User: An arginine on one strand of my target, a YCII-related domain-containing protein, faces three charged side chains of a nanobody. What makes a better binder at this site?

Target: MKYYVIESHFEKPFETFGDIVPQHRAWLQAWYDKGVLLCSGPKSDKTGGMLVGRADDISAMQALIDGDPYHRNGLARYRIQEFDAVKKAAVLEAG

Starting nanobody: QVQLVESGGGLVQAGGSLRLSCAASGRAVSRLTMGWFRQAPGKEREFVAAITAGSRSTYYADSVKGRFTISRDNAKNTVYLQMNSLKPEDTAVYYCAATKEVYIGRLEPSDLDYWGQGTQVTVSS

Modelled complex:
């Protein structure tokens, strides 16, 4: 199990995203329901978002991004950082 | 340190094809996000194509989609840009560039840490 931080950068002003915003929110919820996303939200400078996820390998993160309505509409680009969570809060421990 | 050497540029007639090569040393190309950029006279350097570190995911500028293909050969530690249906507008110096970081989508020049010296592509009418 690997952990990932995904930083997105918006290609256009957020105000122009229109109906793609609710599509993006539905996409996020689907990946939360799969247990792949752990948390996400806008960056403080509003230039994009941050997502934290986990999976067996990076291919799950790439599939997640491939399905993101922001990516599919050319509205965002992404940087992915993998890390080993050698310490983590008890709520993240597998049961 | 990662070093990149481009080859394969030249003069070609419109409608023709060229394959650019970018030979890498210092790190496996499978562990590099690599892109091609181009710069025409009097214009800014523009993104052409990218291939993501650790995957087969590829991304293209709209102006080249369907005509250009980026690919990776791990055995030769080389990335290629196959350019088909070339147009005079494709005339430029083409640069290979790389970073150790994983990017998905369009790349900006500031995202790349390592650059080749460029190879000239000239497409005549």
């Amino acid at each position: 199990m690997k952990y990932y931080v995904i930083e997105s950068h918006f290609e256009k002003p957020f105000e122009t995203f229109g109906d793609i915003v609710p599509q993006h929110r539905a996409w996020l919820q689907a990946w939360y329901d799969k247990g792949v996303l752990l948390c996400s939200g806008p960056k403080s400078d509003k230039t994009g978002g941050m997502l934290v996820g986990r999976a067996d390998d990076i291919s799950a993160m790439q599939a997640l991004i491939d399905g993101d309505p922001y990516h599919r509409n050319g509205l965002a680009r992404y940087r992915i950082q993998e890390f080993d969570a050698v310490k983590k809060a008890a709520v993240l421990e597998a049961g | 340190q990662v070093q990149l050497v481009e080859s394969g540029g030249g003069l070609v007639q419109a409608g023709g094809s060229l394959r650019l090569s970018c030979a890498a040393s210092g790190r496996a190309v499978s562990r590099l996000t690599m892109g091609w950029f181009r710069q025409a006279p009097g214009k800014e350097r523009e993104f052409v194509a990218a291939i993501t570190a650790g995957s087969r995911s590829t991304y293209y500028a709209d102006s080249v989609k369907g005509r250009f293909t980026i690919s990776r050969d791990n055995a030769k530690n080389t990335v290629y840009l196959q350019m088909n249906s070339l147009k005079p507008e494709d005339t430029a110096v083409y640069y290979c560039a790389a970073t150790k970081e994983v990017y998905i989508g369009r790349l900006e020049p500031s995202d790349l840490d390592y650059w080749g010296q460029g190879t000239q592509v000239t497409v005549s009418s």

Advisor: That arginine is R77, with each chain numbered sequentially rather than by an antibody scheme. The binder's CDR3 pairs its backbone with target Y78 and I80, while CDR2 meets the helical residues Q62 and H71. All structures and effects here come from computation, with outcomes judged by interface scores rather than experiment.

User: The first trial is E108L. Binder E108 lies against target R77 and forms a salt bridge with it. What happens?

Advisor: The variant is predicted to bind better and becomes the incumbent, the design on which further replacements are made. Leucine gives up the salt bridge but still rests on R77, so nonpolar contact with the arginine's hydrocarbon stem may be worth more here than charge pairing.

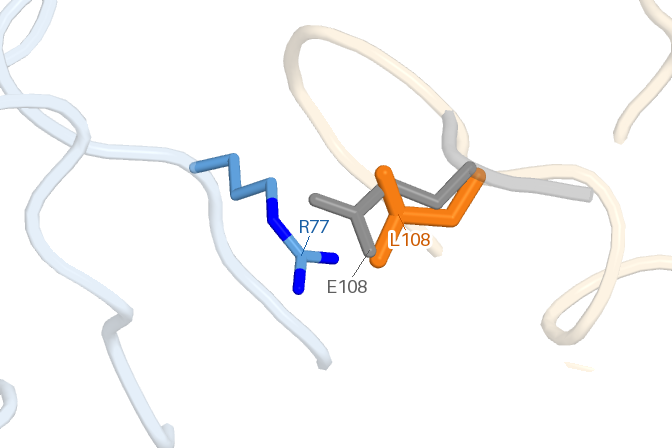
E108L beside target R77, with the old side chain gray, the new one orange and target residues blue. These views use one predicted model apiece and draw its polar contacts as dashes; only those that persist from model to model count as bonds in the text.

User: What about V102E? The valine touches target I58 and I80, with a backbone hydrogen bond to I80.

Advisor: It underperforms the incumbent in silico. Glutamate keeps those contacts and adds a hydrogen bond to target Q62, but placing a charge against two isoleucines probably costs more than that bond returns.

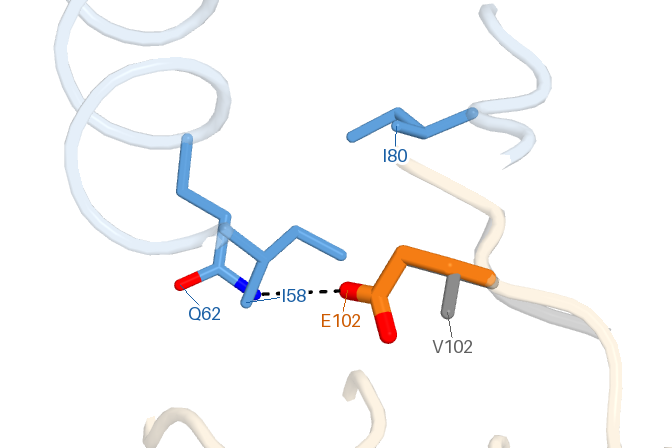
V102E with target I58, Q62 and I80.

User: In G54P/Y103F, the glycine only grazes target Q62, and the tyrosine lies on R79. How does it fare?

Advisor: It is about level by the score, so the incumbent stays. Proline reaches target I58 and phenylalanine still covers R79, which suggests that the tyrosine's hydroxyl is dispensable.

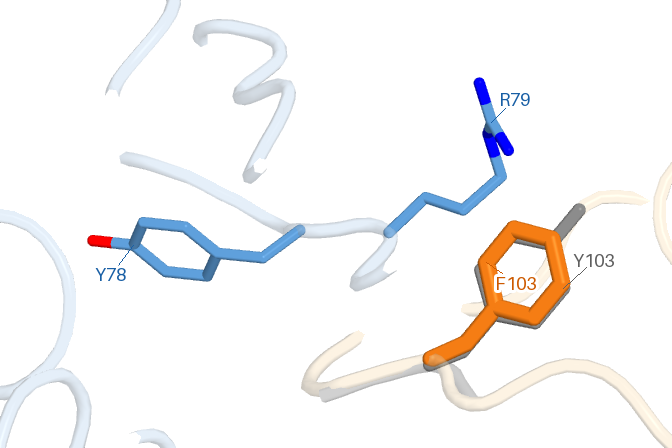
Y103F with target Y78 and R79.

User: And A53L/R106Y? Binder A53 hardly contacts target Q62, while R106 forms a salt bridge with target E11 near the like charge of R77.

Advisor: This pair is predicted to bind far worse. No reliable pose emerges, so there are no new contacts to interpret. Losing the bridge and crowding by leucine are both possible causes.

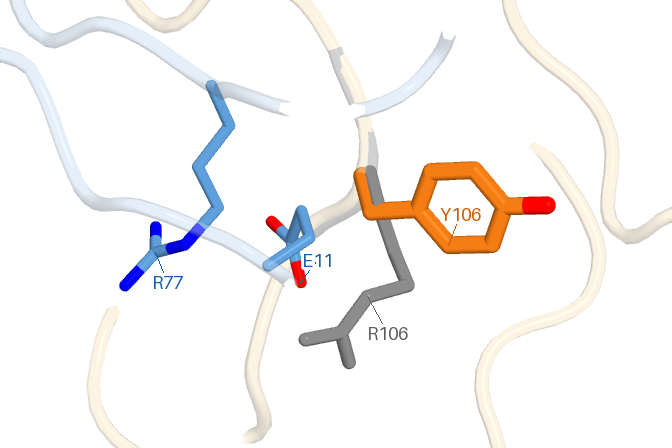
R106Y with target E11 and R77.

User: S57H/R106I replaces the same arginine, along with a serine that brushes target D66. What is the result?

Advisor: It is far inferior by the score, and the binder again cannot be placed with confidence. Isoleucine cannot pair with E11, though the histidine may share the blame.

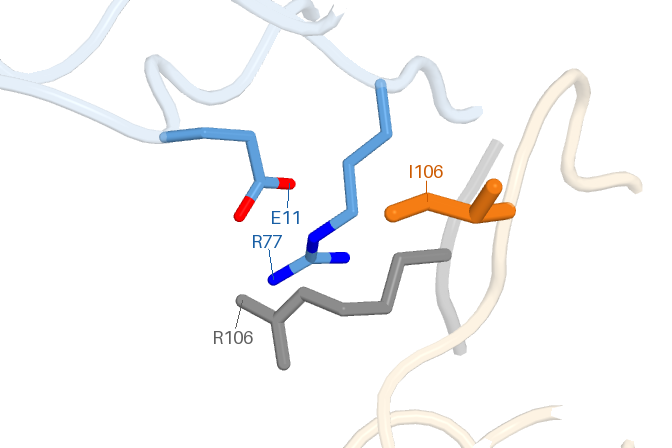
R106I with target E11 and R77.

User: What does L108I do, given that the leucine rests on target R77?

Advisor: Predicted binding is essentially unchanged, and leucine is retained. Isoleucine rests on R77 too, so nonpolar character seems to matter more than exact shape.

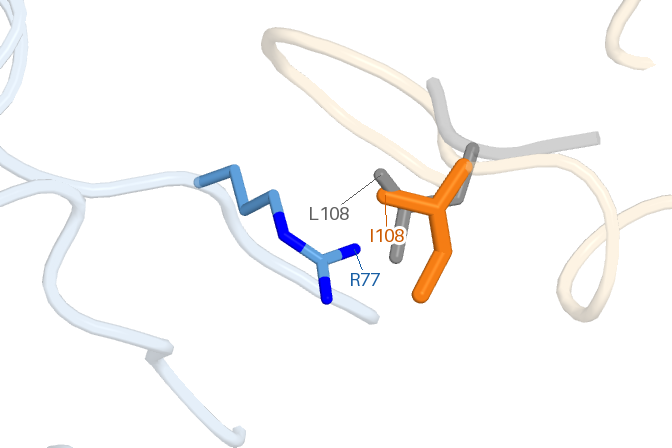
L108I beside target R77.

User: How about S57N/Y59D? The serine is in marginal contact with target D66, and the tyrosine leans on H71.

Advisor: The variant roughly matches the incumbent in silico and is not adopted. Asparagine skims D66 and H71, and aspartate scarcely reaches H71. Binder I104 now lies against that histidine, perhaps compensating for the missing ring.

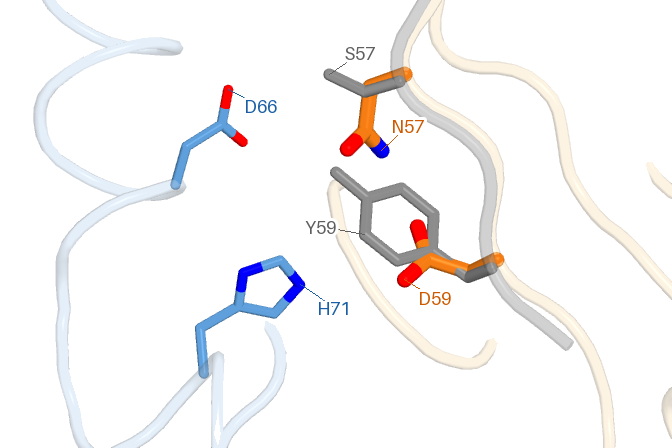
S57N/Y59D with target D66 and H71.

User: G54S/R106G changes the glycine near target Q62 and the arginine paired with E11. What follows?

Advisor: Together they are predicted to weaken binding. S54 finds no lasting contact, and G106 only grazes target R77. Binder S57 gains a hydrogen bond to Q62 and binder E101 settles against target R79, but these apparently do not make up for the lost salt bridge.

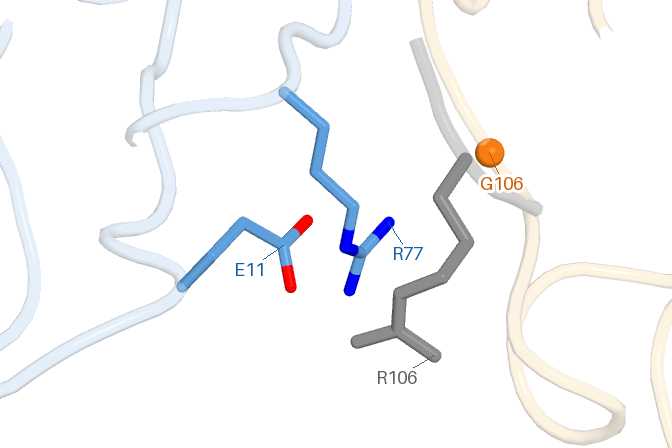
R106G with target E11 and R77.

User: Consider I104Y/D111N. The isoleucine nestles among target Q62, I65, Y78 and I80, bonding to the Y78 backbone. The aspartate forms a salt bridge with R77.

Advisor: The score hardly moves, and the incumbent stands. Tyrosine keeps the isoleucine's contacts and adds a hydrogen bond to Q62, while asparagine nearly loses touch with R77. Elsewhere, binder Y59 gains a hydrogen bond to target H71, and binder V102 comes away from target I58. Gains and losses may cancel.

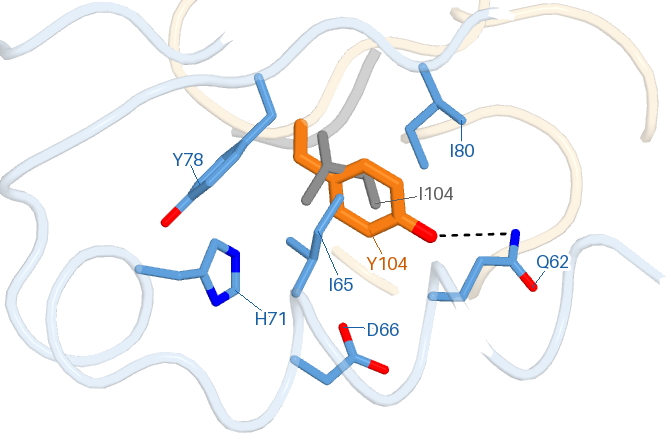
I104Y with target Q62, I65, D66, H71, Y78 and I80.

User: What of R106K/L108Q, where the arginine bridges to target E11 and the leucine covers R77?

Advisor: This variant is predicted to bind much more weakly. Glutamine still lies along R77, but lysine makes no bridge to E11 and merely brushes R77. Positive charge alone may be insufficient without arginine's reach and forked tip, although the more polar residue at 108 could also contribute.

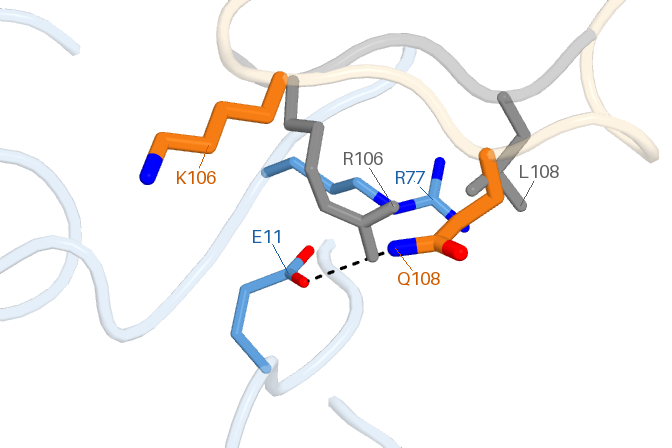
R106K/L108Q with target E11 and R77.

User: And G54Y/D111G? The glycine skims target Q62, and the aspartate pairs with R77.

Advisor: It outperforms the incumbent in silico, so both replacements are carried forward. Tyrosine only lightly touches target I58 and Q62, and G111 has no stable target contact. These contacts do not explain the gain, but the design evidently can do without that salt bridge.

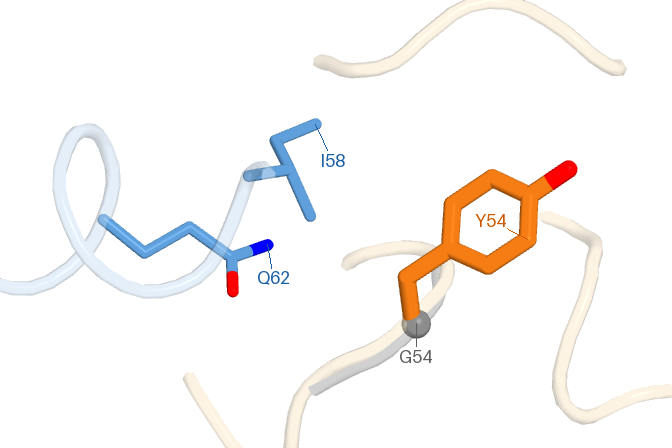
G54Y with target I58 and Q62.

User: In T52I/V102I, the threonine just reaches target Q62. The valine sits on I58 and I80 and bonds to the I80 backbone. How does this compare?

Advisor: By the score it is far inferior. Both isoleucines keep their predecessors' contacts, while binder I104 loses its packing against Q62. Extra bulk may disturb a close fit, but the contacts alone do not account for so large a drop.

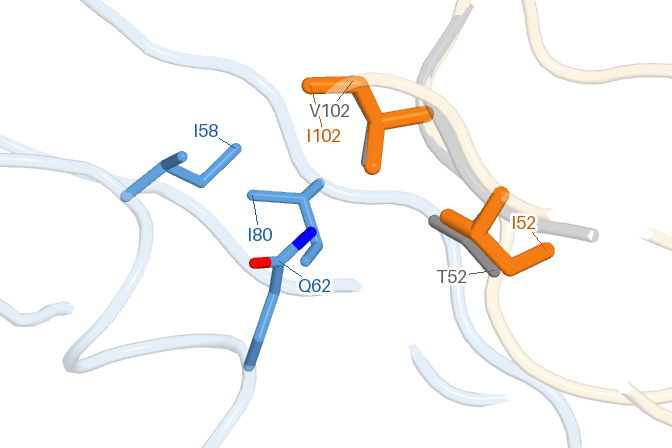
T52I/V102I with target I58, Q62 and I80.

User: What happens with R106D alone, at the residue paired with target E11 and close to R77?

Advisor: It is predicted to weaken binding greatly, leaving no trustworthy pose. An acid might seem suited to R77, but it removes the bridge to E11 and may repel that glutamate. Every variant lacking R106 so far underperforms, and this trial isolates the position.

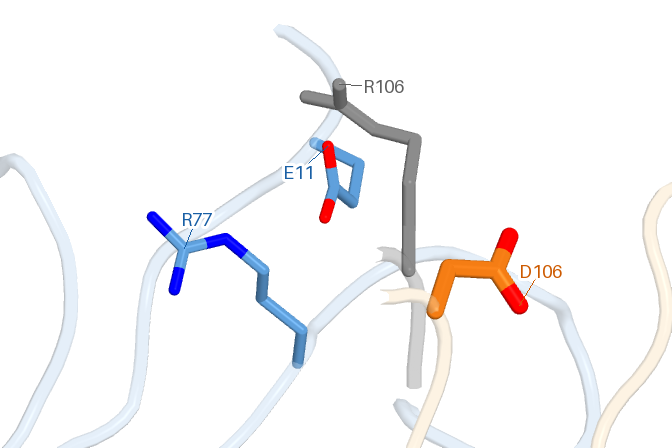
R106D with target E11 and R77.

User: How about T52A/R56G? The threonine grazes target Q62, and the arginine has no consistent target contact.

Advisor: The pair is predicted to bind more tightly and becomes the incumbent. Alanine still only grazes Q62, and glycine has no steady partner, but their neighbors engage. Binder Y54 settles on target I58, the S55 backbone hydrogen-bonds to target Q62, and S57 bonds to target D66. Binder I104 loses its packing on Q62. Smaller side chains plausibly let CDR2 seat better, though neither replacement can be credited alone.

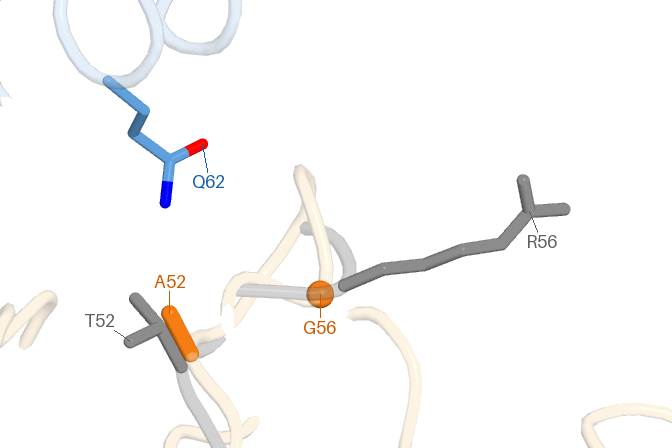
T52A/R56G with target Q62.

User: What does V102P/Y103L do? The valine now touches target I58, Q62 and I80 and keeps its backbone bond to I80, while the tyrosine lies on R79.

Advisor: It underperforms by a wide margin in silico, and its placement is uncertain. Proline lacks a backbone amide hydrogen and fits poorly in strands, so it probably disrupts the pairing with I80. Losing the ring at 103 may add to that.

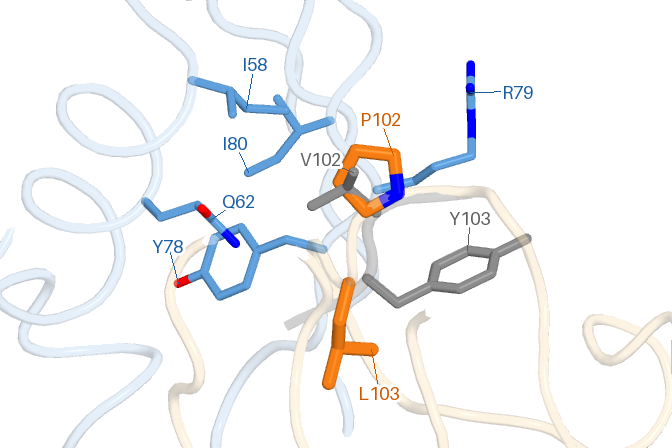
V102P/Y103L laid onto the earlier design's pose, with target I58, Q62, Y78, R79 and I80.

User: And Y54N/S55Y? The tyrosine rests on target I58. The serine sits against Q62, hydrogen-bonding through both backbone and side chain.

Advisor: The variant is predicted to bind worse and is set aside. Asparagine still meets I58, and Y55 keeps the packing and backbone bond to Q62, but the side-chain bond disappears. Binder I104 regains Q62 and leaves target H71, while binder V102 loses Q62. A small hydroxyl-bearing residue may fit best at 55, although the change at 54 could matter too.

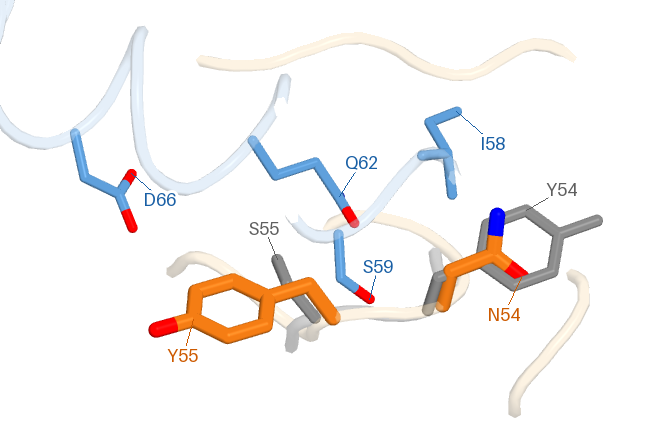
Y54N/S55Y with target I58, S59, Q62 and D66.

User: Which design comes out best overall?

Advisor: The one carrying T52A/G54Y/R56G/E108L/D111G. It is predicted to bind far better than the starting nanobody, and its interface is modelled with confidence.

Final design: QVQLVESGGGLVQAGGSLRLSCAASGRAVSRLTMGWFRQAPGKEREFVAAIAAYSGSTYYADSVKGRFTISRDNAKNTVYLQMNSLKPEDTAVYYCAATKEVYIGRLLPSGLDYWGQGTQVTVSS

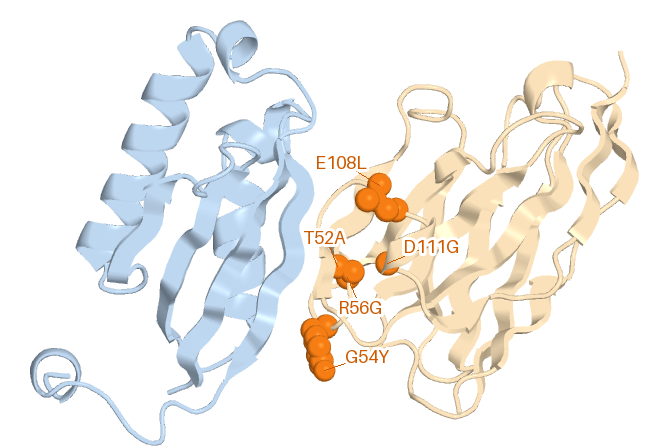
The whole final complex, with the target pale blue, the binder pale orange and side chains that differ from the start as orange spheres.

User: So what does this target want from a binder?

Advisor: The predictions favor a CDR3 whose backbone pairs with target I80 and Y78 through positions 102 and 104. They favor a compact nonpolar valine at 102 and, most clearly, arginine at 106 to reach target E11. Position 104 appears to accept isoleucine or tyrosine. Target R79 is met by an aromatic ring at binder 103 and a salt bridge from binder E101, which no trial tests. Against target R77, leucine or isoleucine at 108 is preferred to glutamate, and the acid at 111 is dispensable.

In CDR2, the favored arrangement has small residues at 52 and 56, tyrosine at 54 against target I58, and hydrogen bonds from A53 and S55 to target Q62 and from S57 to target D66. Binder Y59 covers target H71 but seems replaceable.

The predictions argue most directly against an acid at 102 or 106. With less certainty, because the replacements come in pairs, they also argue against other substitutes for R106, proline at 102, and added bulk at 52, 53, 55 or 102.